# Designing an antibody Fv against KaiB

This site on the circadian clock protein KaiB poses a mixed chemical problem. A strand offers backbone hydrogen bonds, a neighbouring helix offers nonpolar surface, and charged side chains lie around both. A binder must pay for the water it displaces from each.

Target sequence: MAGDDDTITILRLYVAGQTRRSVMALANLKAVCEQHLGSHYRIEVIDLLEHPQLAAGDQIVAVPTLVRRLPPPIKQLIGNLANTERLLVGLDLRPGTM

Starting Fv: VH: QVQLQESGPGLVKPSETLSLTCTVSGGSVIEPFITWGWIRQPPGKGLEWIGSIDDTGSTYYNPSLKSRVTISVDTSKNQFSLKMNSMTAADTAVYYCARTKFSMIAYTRGGIDYQFAYWGQGTLVTVSS VL: QSALTQPPSVSGAPGQRVAISCTGSSANIGAGEYVHWYQQLPRTAPKLLIYGNSFRPSGVPDRFSGSQSGTSASLVITGLQPEDEADYFCQSWDGSLGALVFGTGTKVTVL

Predicted starting complex, target first:
């Protein structure tokens, strides 16, 4: 537990309303985080219908979009995140990741 | 416009179980990204989160109360409920049901950072012999 | 003892500015958890006033503003009105406690 806070993964999932793709994206993301990150993650859900100005900061052009804000570097994945291998690669969780 | 209304007994005897129901109107008790919570407020005191149930049926409880609290959903009645065992005088409070706003929430293992945008009017529960 | 500490009371005359602090820790606000604010008028349910540190729900006047820095947050009311006399609570997630926590509450009095 001590020192684990230094490796926290901070993710943003940008959505536009409560669409099926966005629901699937969150569910898929939560499953991967639960299985691979333990208690060392935070998933922030941002609705761009309510906060459209936040799209510019991460250059969001489609929804749903996942942005990994920590650890560096920033990474971005578009879509419902149904491809588990792509999601694991995008989060640096393939075998041998740091 | 979502509305919430608590119902249940106003008086509970010590050691008995409190059972409260929150009836949801103007929306569904099952809604993506939405979490339903119970919060209480002893007279003249602050707010205490009891627990919540999310759109997948996962429950989250205040660890100080977890051993005696159960939150559940009844989709056929569009309701969610609180059961709290072993009531004492210290549990005398106004009990509120509430619903989150789905934006600006965050998920972590074992917890959710969310805000309650809709509240019931509250129901006073007195624990007295 | 409380994870989020607020002054018990603040006061101001109509038209004045008041600020309410919410002092947390590295286990809650300092960990990047959001701060939300609620207004509770006498004998009523709490009402969401500010969420996600600084955003106002529809219908909340722009004289209410929130901010966060470090392990603390602040709610500012400008142009204080008699109807602002209420209790105000901050809220955040606390990772050490494993709970949503509310601040100790601040009573705003309009003189």
């Amino acid at each position: 537990m001590a020192g684990d806070d230094d490796t926290i993964t901070i993710l943003r999932l940008y959505v536009a309303g409560q669409t099926r793709r966005s629901v699937m994206a969150l569910a898929n993301l939560k499953a991967v985080c639960e299985q691979h990150l333990g208690s060392h993650y935070r998933i922030e859900v941002i609705d761009l219908l309510e906060h459209p100005q936040l799209a510019a900061g991460d250059q969001i052009v489609a929804v749903p979009t996942l942005v990994r804000r920590l650890p560096p570097p920033i990474k971005q994945l578009i879509g419902n995140l149904a491809n588990t291998e792509r999601l694991l690669v995008g989060l640096d969780l393939r075998p041998g990741t740091m | 416009q979502v509305q919430l209304q608590e119902s249940g007994p106003g008086l509970v005897k010590p050691s008995e179980t409190l059972s409260l129901t929150c009836t949801v109107s103007g929306g569904s008790v099952i809604e993506p990204f939405i979490t339903w919570g119970w919060i209480r407020q002893p007279p003249g005191k602050g707010l205490e989160w009891i627990g919540s149930i999310d759109d997948t049926g996962s429950t989250y409880y205040n660890p100080s109360l977890k051993s005696r609290v159960t939150i559940s959903v009844d989709t056929s009645k569009n309701q969610f409920s609180l059961k709290m065992n072993s009531m004492t005088a210290a549990d005398t409070a106004v009990y509120y049901c509430a619903r989150t706003k789905f934006s600006m929430i965050a998920y972590t293992r074992g917890g959710i950072d969310y805000q309650f945008a809709y509240w019931g009017q509250g129901t006073l529960v007195t624990v007295s012999s | 003892q409380s994870a989020l500490t607020q002054p018990p009371s603040v006061s101001g005359a109509p038209g004045q500015r008041v600020a309410i602090s919410c002092t947390g820790s590295s286990a809650n606000i300092g960990a990047g958890e959001y701060v939300h604010w609620y207004q509770q008028l006498p004998r009523t349910a709490p009402k969401l006033l500010i969420y996600g540190n600084s955003f106002r729900p529809s219908g909340v006047p722009d004289r209410f503003s929130g901010s966060q820095s470090g392990t603390s947050a602040s709610l500012v009311i400008t142009g204080l009105q008699p109807e602002d006399e209420a209790d105000y609570f901050c809220q955040s997630w606390d990772g050490s406690l494993g709970a949503l926590v509310f601040g100790t509450g601040t009573k705003v009095t309009v003189l």

Every structure and binding effect here is computed; none is measured. Binder residues carry H: (heavy) or L: (light), and unprefixed residues belong to KaiB. Numbering is sequential along each chain, without an antibody numbering scheme.

The starting design, our first lead, lays CDR-H3 along the strand around I43 and V45. CDR-H1 covers Q18 and the helix, while the light chain meets R42, E44 and H51.

## 1. H:S103G

Does H:S103G affect how the Fv binds KaiB?

Prediction: It seems to; binding improves. In CDR-H3, serine rests against D47 and hydrogen-bonds to its backbone. Glycine makes a backbone-to-backbone bond there instead, perhaps because its flexibility eases the approach in this loop. This variant becomes the current lead.

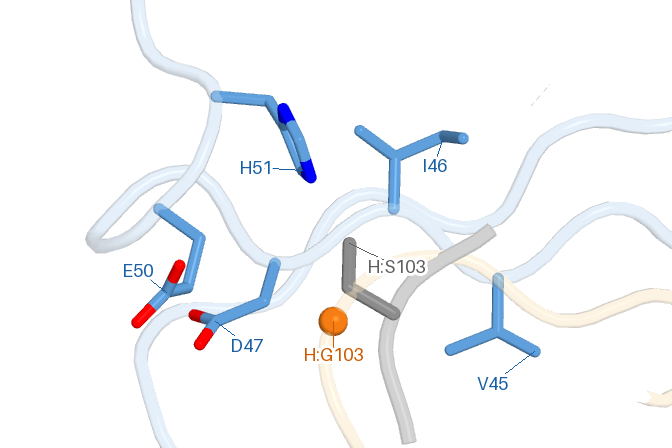
H:S103G near D47, with the old side chain gray, the new one orange and target residues blue. Here and below, any dashes link polar atoms that lie close in one sampled model; the text goes by what most predictions agree on, which may be fewer bonds.

## 2. H:T56S + H:G103S + H:M104F

How does H:T56S + H:G103S + H:M104F alter the interaction?

Prediction: It is greatly diminished. The pose shifts: H:F104 leaves methionine's site at I46 and H51 for a patch including V15, V23 and L26. H:S103 loses the D47 bond, and CDR-H1 gives up several Q18 contacts. Position H:56, in CDR-H2, has no steady contact either way. No single edit can be blamed, and none is kept.

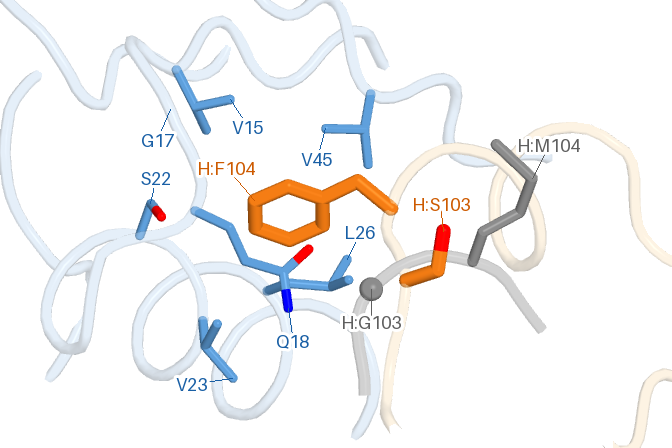
H:M104F + H:G103S near Q18, V23 and L26, with the old binder overlaid on the new pose.

## 3. L:F55Y

True or false: with L:F55Y, does the Fv bind less well than the current lead?

Prediction: False; it binds about as well. Either ring at this CDR-L2 position lies against H51, and the added hydroxyl gains no hydrogen bond. The lead stands.

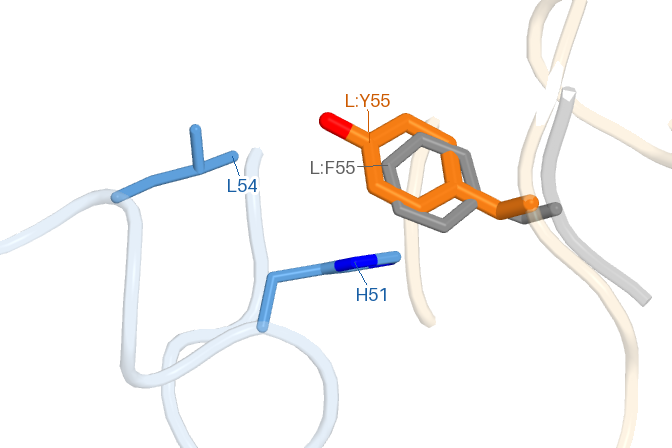
L:F55Y beside H51 and L54.

## 4. H:M104F

Is the H:M104F variant an improvement over the current lead?

Prediction: No, it is a step backward. Phenylalanine touches I46 and H51 just as methionine does, so the contacts do not explain the loss. A rigid ring may be harder to accommodate in this version of the loop. Methionine stays.

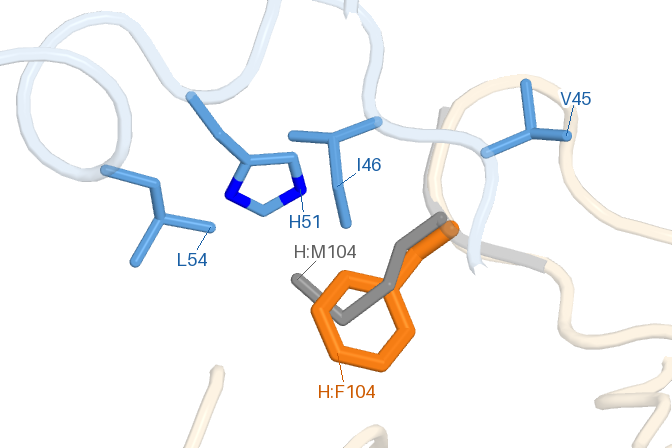
H:M104F beside I46 and H51.

## 5. H:E31D + H:I34V

Does H:E31D + H:I34V make a difference to binding?

Prediction: It seems to; binding weakens sharply. Both edits shorten CDR-H1 side chains. H:D31 keeps the hydrogen bond to Q18, but H:V34 loses isoleucine's glancing contact with it. H:P32 also releases Q18, and H:G103 releases D47. New bonds from H:M104 to V45 and L:Y34 to E44 apparently cannot compensate. The pair is dropped.

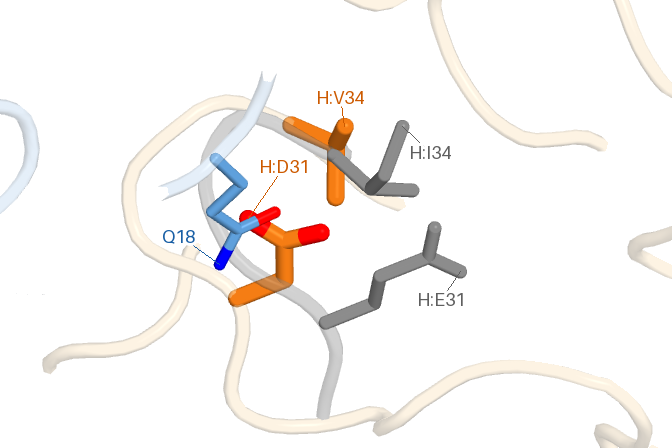
H:E31D + H:I34V near Q18.

## 6. H:F33W + H:G103A + H:I105P

What does H:F33W + H:G103A + H:I105P do to the interaction?

Prediction: It is severely weakened, and the complex cannot be modelled with confidence. In the lead, H:F33 sits against Q18, the helix and V45, while H:G103 and H:I105 bond to the backbones of D47 and V45. Tryptophan might crowd its site, alanine restricts the loop, and proline lacks the backbone NH used in strand pairing. Any could contribute, and the lead remains.

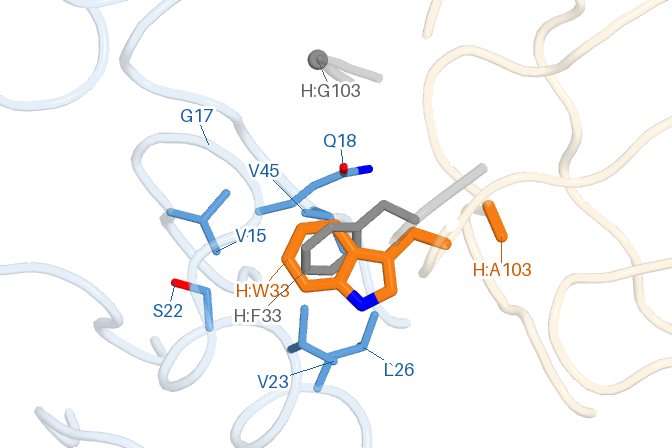
H:F33W + H:G103A, with Q18, V23, L26 and V45.

## 7. H:T56S + H:R109A

True or false: does H:T56S + H:R109A leave the Fv binding less well than the current lead?

Prediction: False; it binds better. In CDR-H3, H:R109 forms a salt bridge and a hydrogen bond with E34 and touches G38, S39 and Y41. Alanine keeps only S39 and Y41. An exposed salt bridge may not repay the cost of immobilizing and desolvating arginine. H:S56 has no steady contact, but its share is not isolated. Both edits enter the lead.

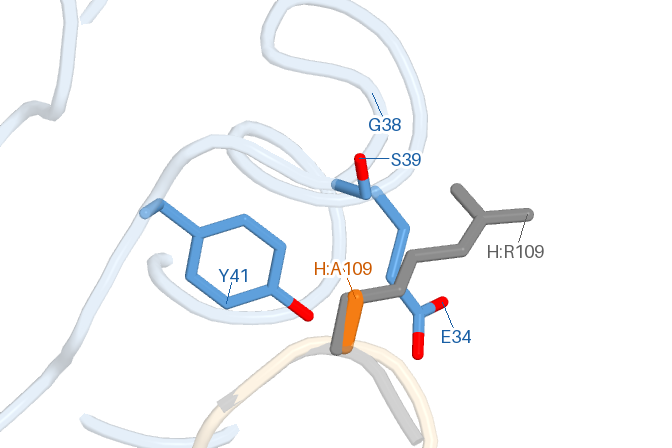
H:R109A near E34, S39 and Y41.

## 8. H:M104L + H:I105P + H:Y107D

Does the H:M104L + H:I105P + H:Y107D variant improve on the current lead?

Prediction: No, it is a large step backward. H:P105 loses the backbone bond to V45. H:D107 loses both the I43 backbone bond and tyrosine's packing against L26, K30 and V45. The pose shifts, moving H:L104 from I46 and H51 to L26, K30 and I43. Breaking the strand pairing while replacing a ring with a charge probably unseats the loop. Nothing carries forward.

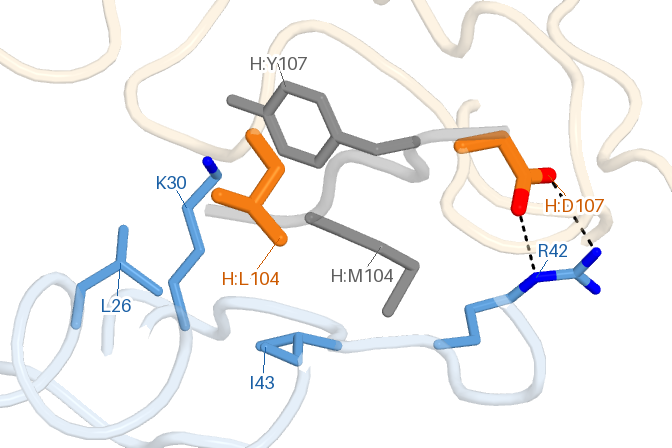
H:M104L + H:Y107D near L26, K30 and I43, with the old binder overlaid on the new pose.

## 9. H:G103S + H:I112G + L:E33D

Is binding affected by H:G103S + H:I112G + L:E33D?

Prediction: It seems so; binding improves. Serine returns to its original contacts with D47, and L:D33 in CDR-L1 preserves the R42 salt bridge with a shorter side chain. Position H:112 has no steady contact, though glycine could relax CDR-H3. Elsewhere, H:D54 gains a salt bridge to K30 and H:M104 a backbone bond to V45, while packing at V15 is lost and H:D113 replaces H:T108 against R42.

All three edits enter the lead. Since glycine at H:103 was favored earlier, serine may suit this new context or simply be carried by its companions.

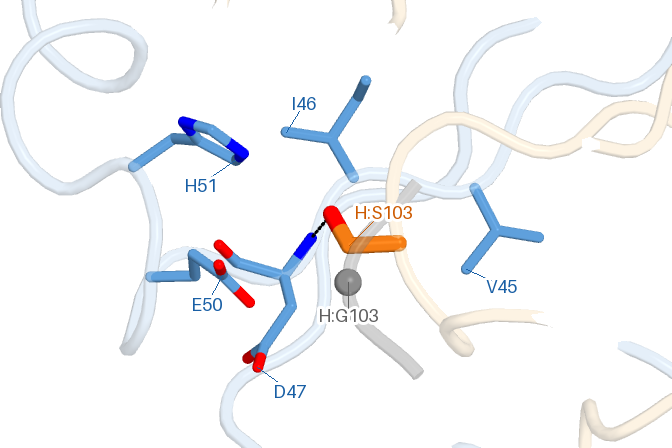
H:G103S near D47.

## 10. H:M104F

How does H:M104F alter the interaction in this lead?

Prediction: Its strength is essentially unaltered. Phenylalanine keeps the V45 bond and the packing on I46 and H51, and also reaches L54. Gains at Q18 and E44 may offset the loss of the H:D54 bridge to K30. The same edit hurt in variant 4, so its effect depends on context. Methionine is retained.

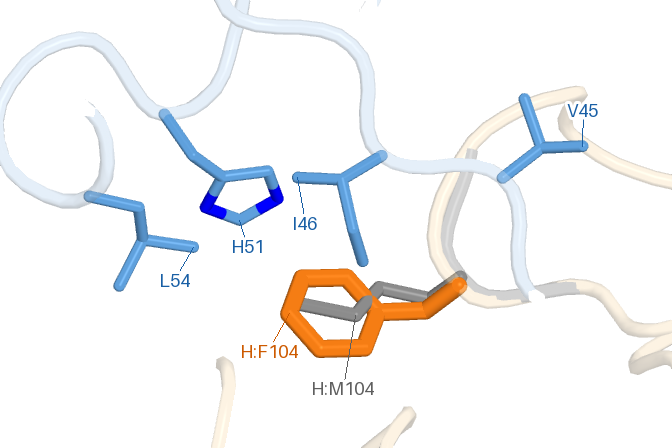
H:M104F with V45, I46, H51 and L54.

## 11. H:I105V

True or false: does H:I105V weaken binding relative to the current lead?

Prediction: False; binding is about equal. Valine keeps both the backbone bond and the packing with V45. Both residues are beta-branched and suit an extended strand, which may explain the tolerance. The lead keeps isoleucine.

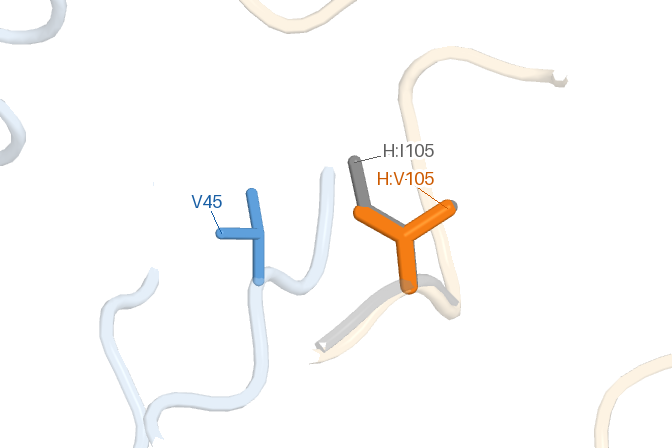
H:I105V against V45.

## 12. H:A106S + H:Y107L

Is the H:A106S + H:Y107L variant better than the current lead?

Prediction: No, it is far worse. H:S106 still touches R42 but loses E44. H:L107 keeps the I43 bond and packs against L26 and K30, but no longer reaches V45. The H:S103 bond to D47 and the H:D113 bridge to R42 disappear, although L:A31 gains a bond to R42. Poorer packing may loosen the whole loop. Neither edit is adopted.

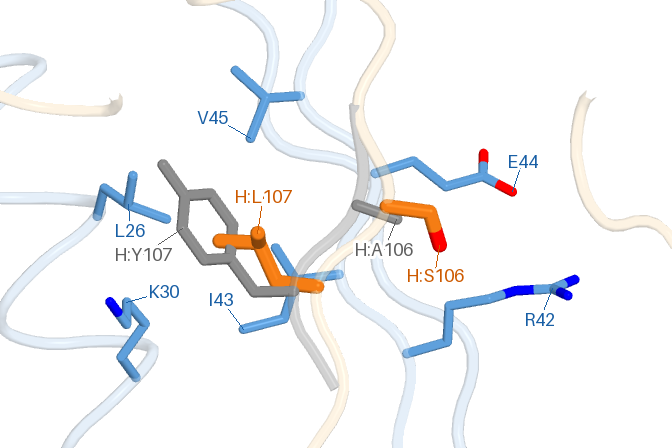
H:A106S + H:Y107L with L26, K30, R42, E44 and V45.

## 13. H:M104F + H:T108S + L:D33Y

Does H:M104F + H:T108S + L:D33Y change how the Fv binds?

Prediction: It seems to; binding weakens greatly. H:F104 again adds L54, and H:S108 only grazes Y41, as threonine does. L:Y33 packs against R42 but cannot replace aspartate's salt bridge. Because H:M104F alone is neutral in this lead, the lost charge pair is the likeliest cause, though it is not isolated. The lead holds.

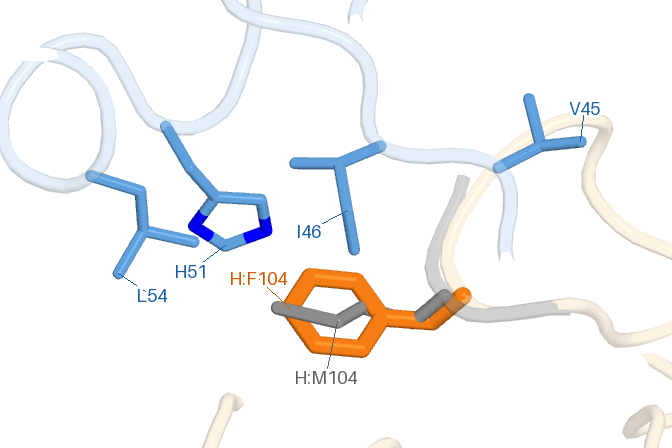
H:M104F near I46, H51 and L54.

## 14. H:P32H + H:A109S + L:G32H

What effect does H:P32H + H:A109S + L:G32H have on the interaction?

Prediction: Its strength stays about the same. H:H32 preserves proline's contacts with Q18 and V23, and H:S109 preserves alanine's with S39 and Y41. Where glycine only brushes R42, L:H32 bonds to it through the backbone and reaches I10 and L70. Extra contact need not mean tighter binding, and the edits are left out.

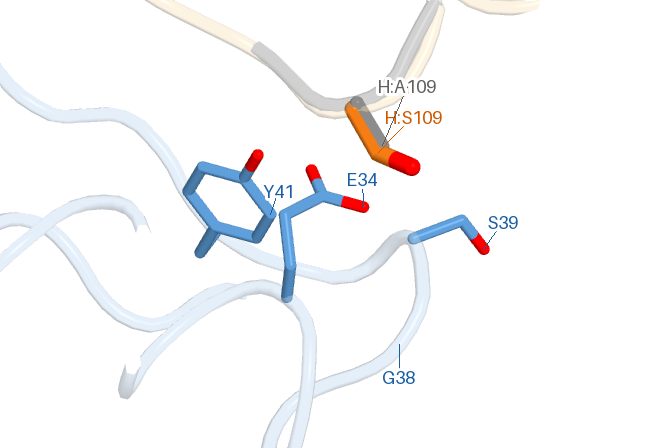
H:A109S near S39 and Y41.

## 15. L:F55Y

True or false: with L:F55Y, does this lead lose binding strength?

Prediction: False; it binds about as well. As in variant 3, either ring rests on H51, and the hydroxyl appears to add nothing. Phenylalanine stays.

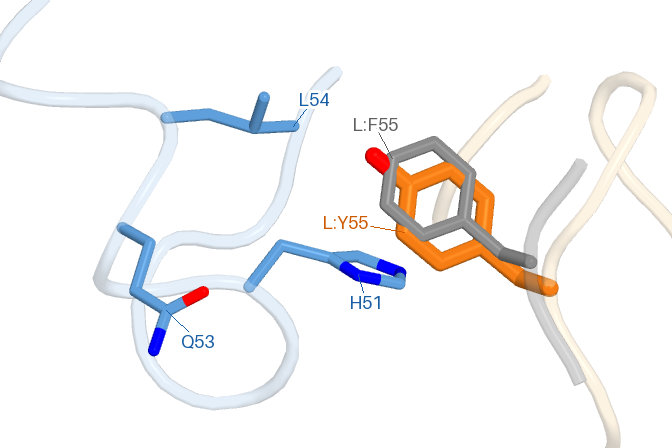
L:F55Y with H51, Q53 and L54.

## 16. H:M104F + H:I105V

Does the H:M104F + H:I105V variant surpass the current lead?

Prediction: No, it falls far behind. The pose shifts, and both positions lose their backbone bonds to V45. H:F104 moves to the patch around V15, V23 and L26, H:V105 moves to D47, and H:F33 loses Q18, S22 and V23. The new ring may compete for the site H:F33 occupies. Each edit is neutral alone in this lead, yet the pair is costly and is discarded.

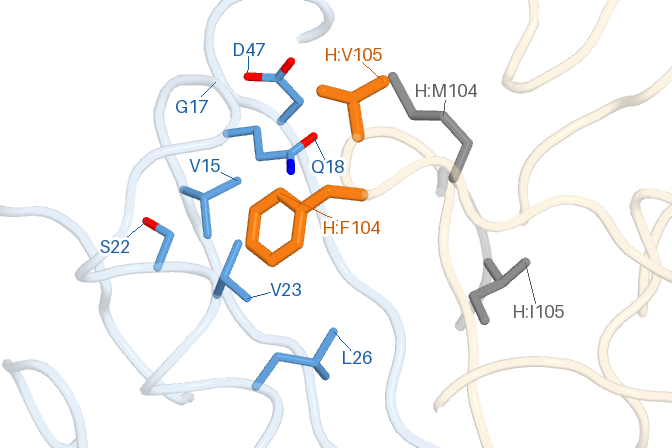
H:M104F + H:I105V near V15, V23, L26 and D47, with the old binder overlaid on the new pose.

## The resulting design

Variant 9 is the best overall, with a confidently modelled interface and far better predicted binding than the start. It carries H:T56S + H:R109A + H:I112G + L:E33D, and H:103 is serine again.

Final Fv: VH: QVQLQESGPGLVKPSETLSLTCTVSGGSVIEPFITWGWIRQPPGKGLEWIGSIDDSGSTYYNPSLKSRVTISVDTSKNQFSLKMNSMTAADTAVYYCARTKFSMIAYTAGGGDYQFAYWGQGTLVTVSS VL: QSALTQPPSVSGAPGQRVAISCTGSSANIGAGDYVHWYQQLPRTAPKLLIYGNSFRPSGVPDRFSGSQSGTSASLVITGLQPEDEADYFCQSWDGSLGALVFGTGTKVTVL

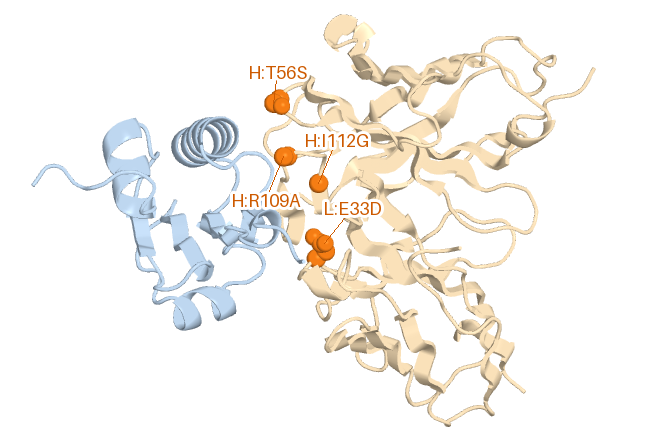
The final complex, with KaiB pale blue, the Fv pale orange and side chains that differ from the start as orange spheres.

## What KaiB wants from a binder

The predictions favor an extended CDR-H3 whose backbone pairs with V45 and I43. Along it, they favor glycine or serine at H:103, flexible methionine at H:104, a beta-branched nonpolar residue at H:105, and the retained H:A106 and H:Y107. A small residue suffices at H:109.

Around that strand, the favored design holds Q18 with H:E31 and H:P32, covers the helix with H:F33, and sets a ring at L:55 against H51. It matches charges too: acidic L:33 and H:113 face R42, H:D54 faces K30, and H:K101 faces E50.

The predictions disfavor combinations that put proline at H:105, remove the H:107 ring, shorten H:31 and H:34 together, or neutralize L:33. Phenylalanine at H:104 is neutral at best, and pairing it with valine at H:105 shifts the modelled pose, so even individually tolerated edits need checking together.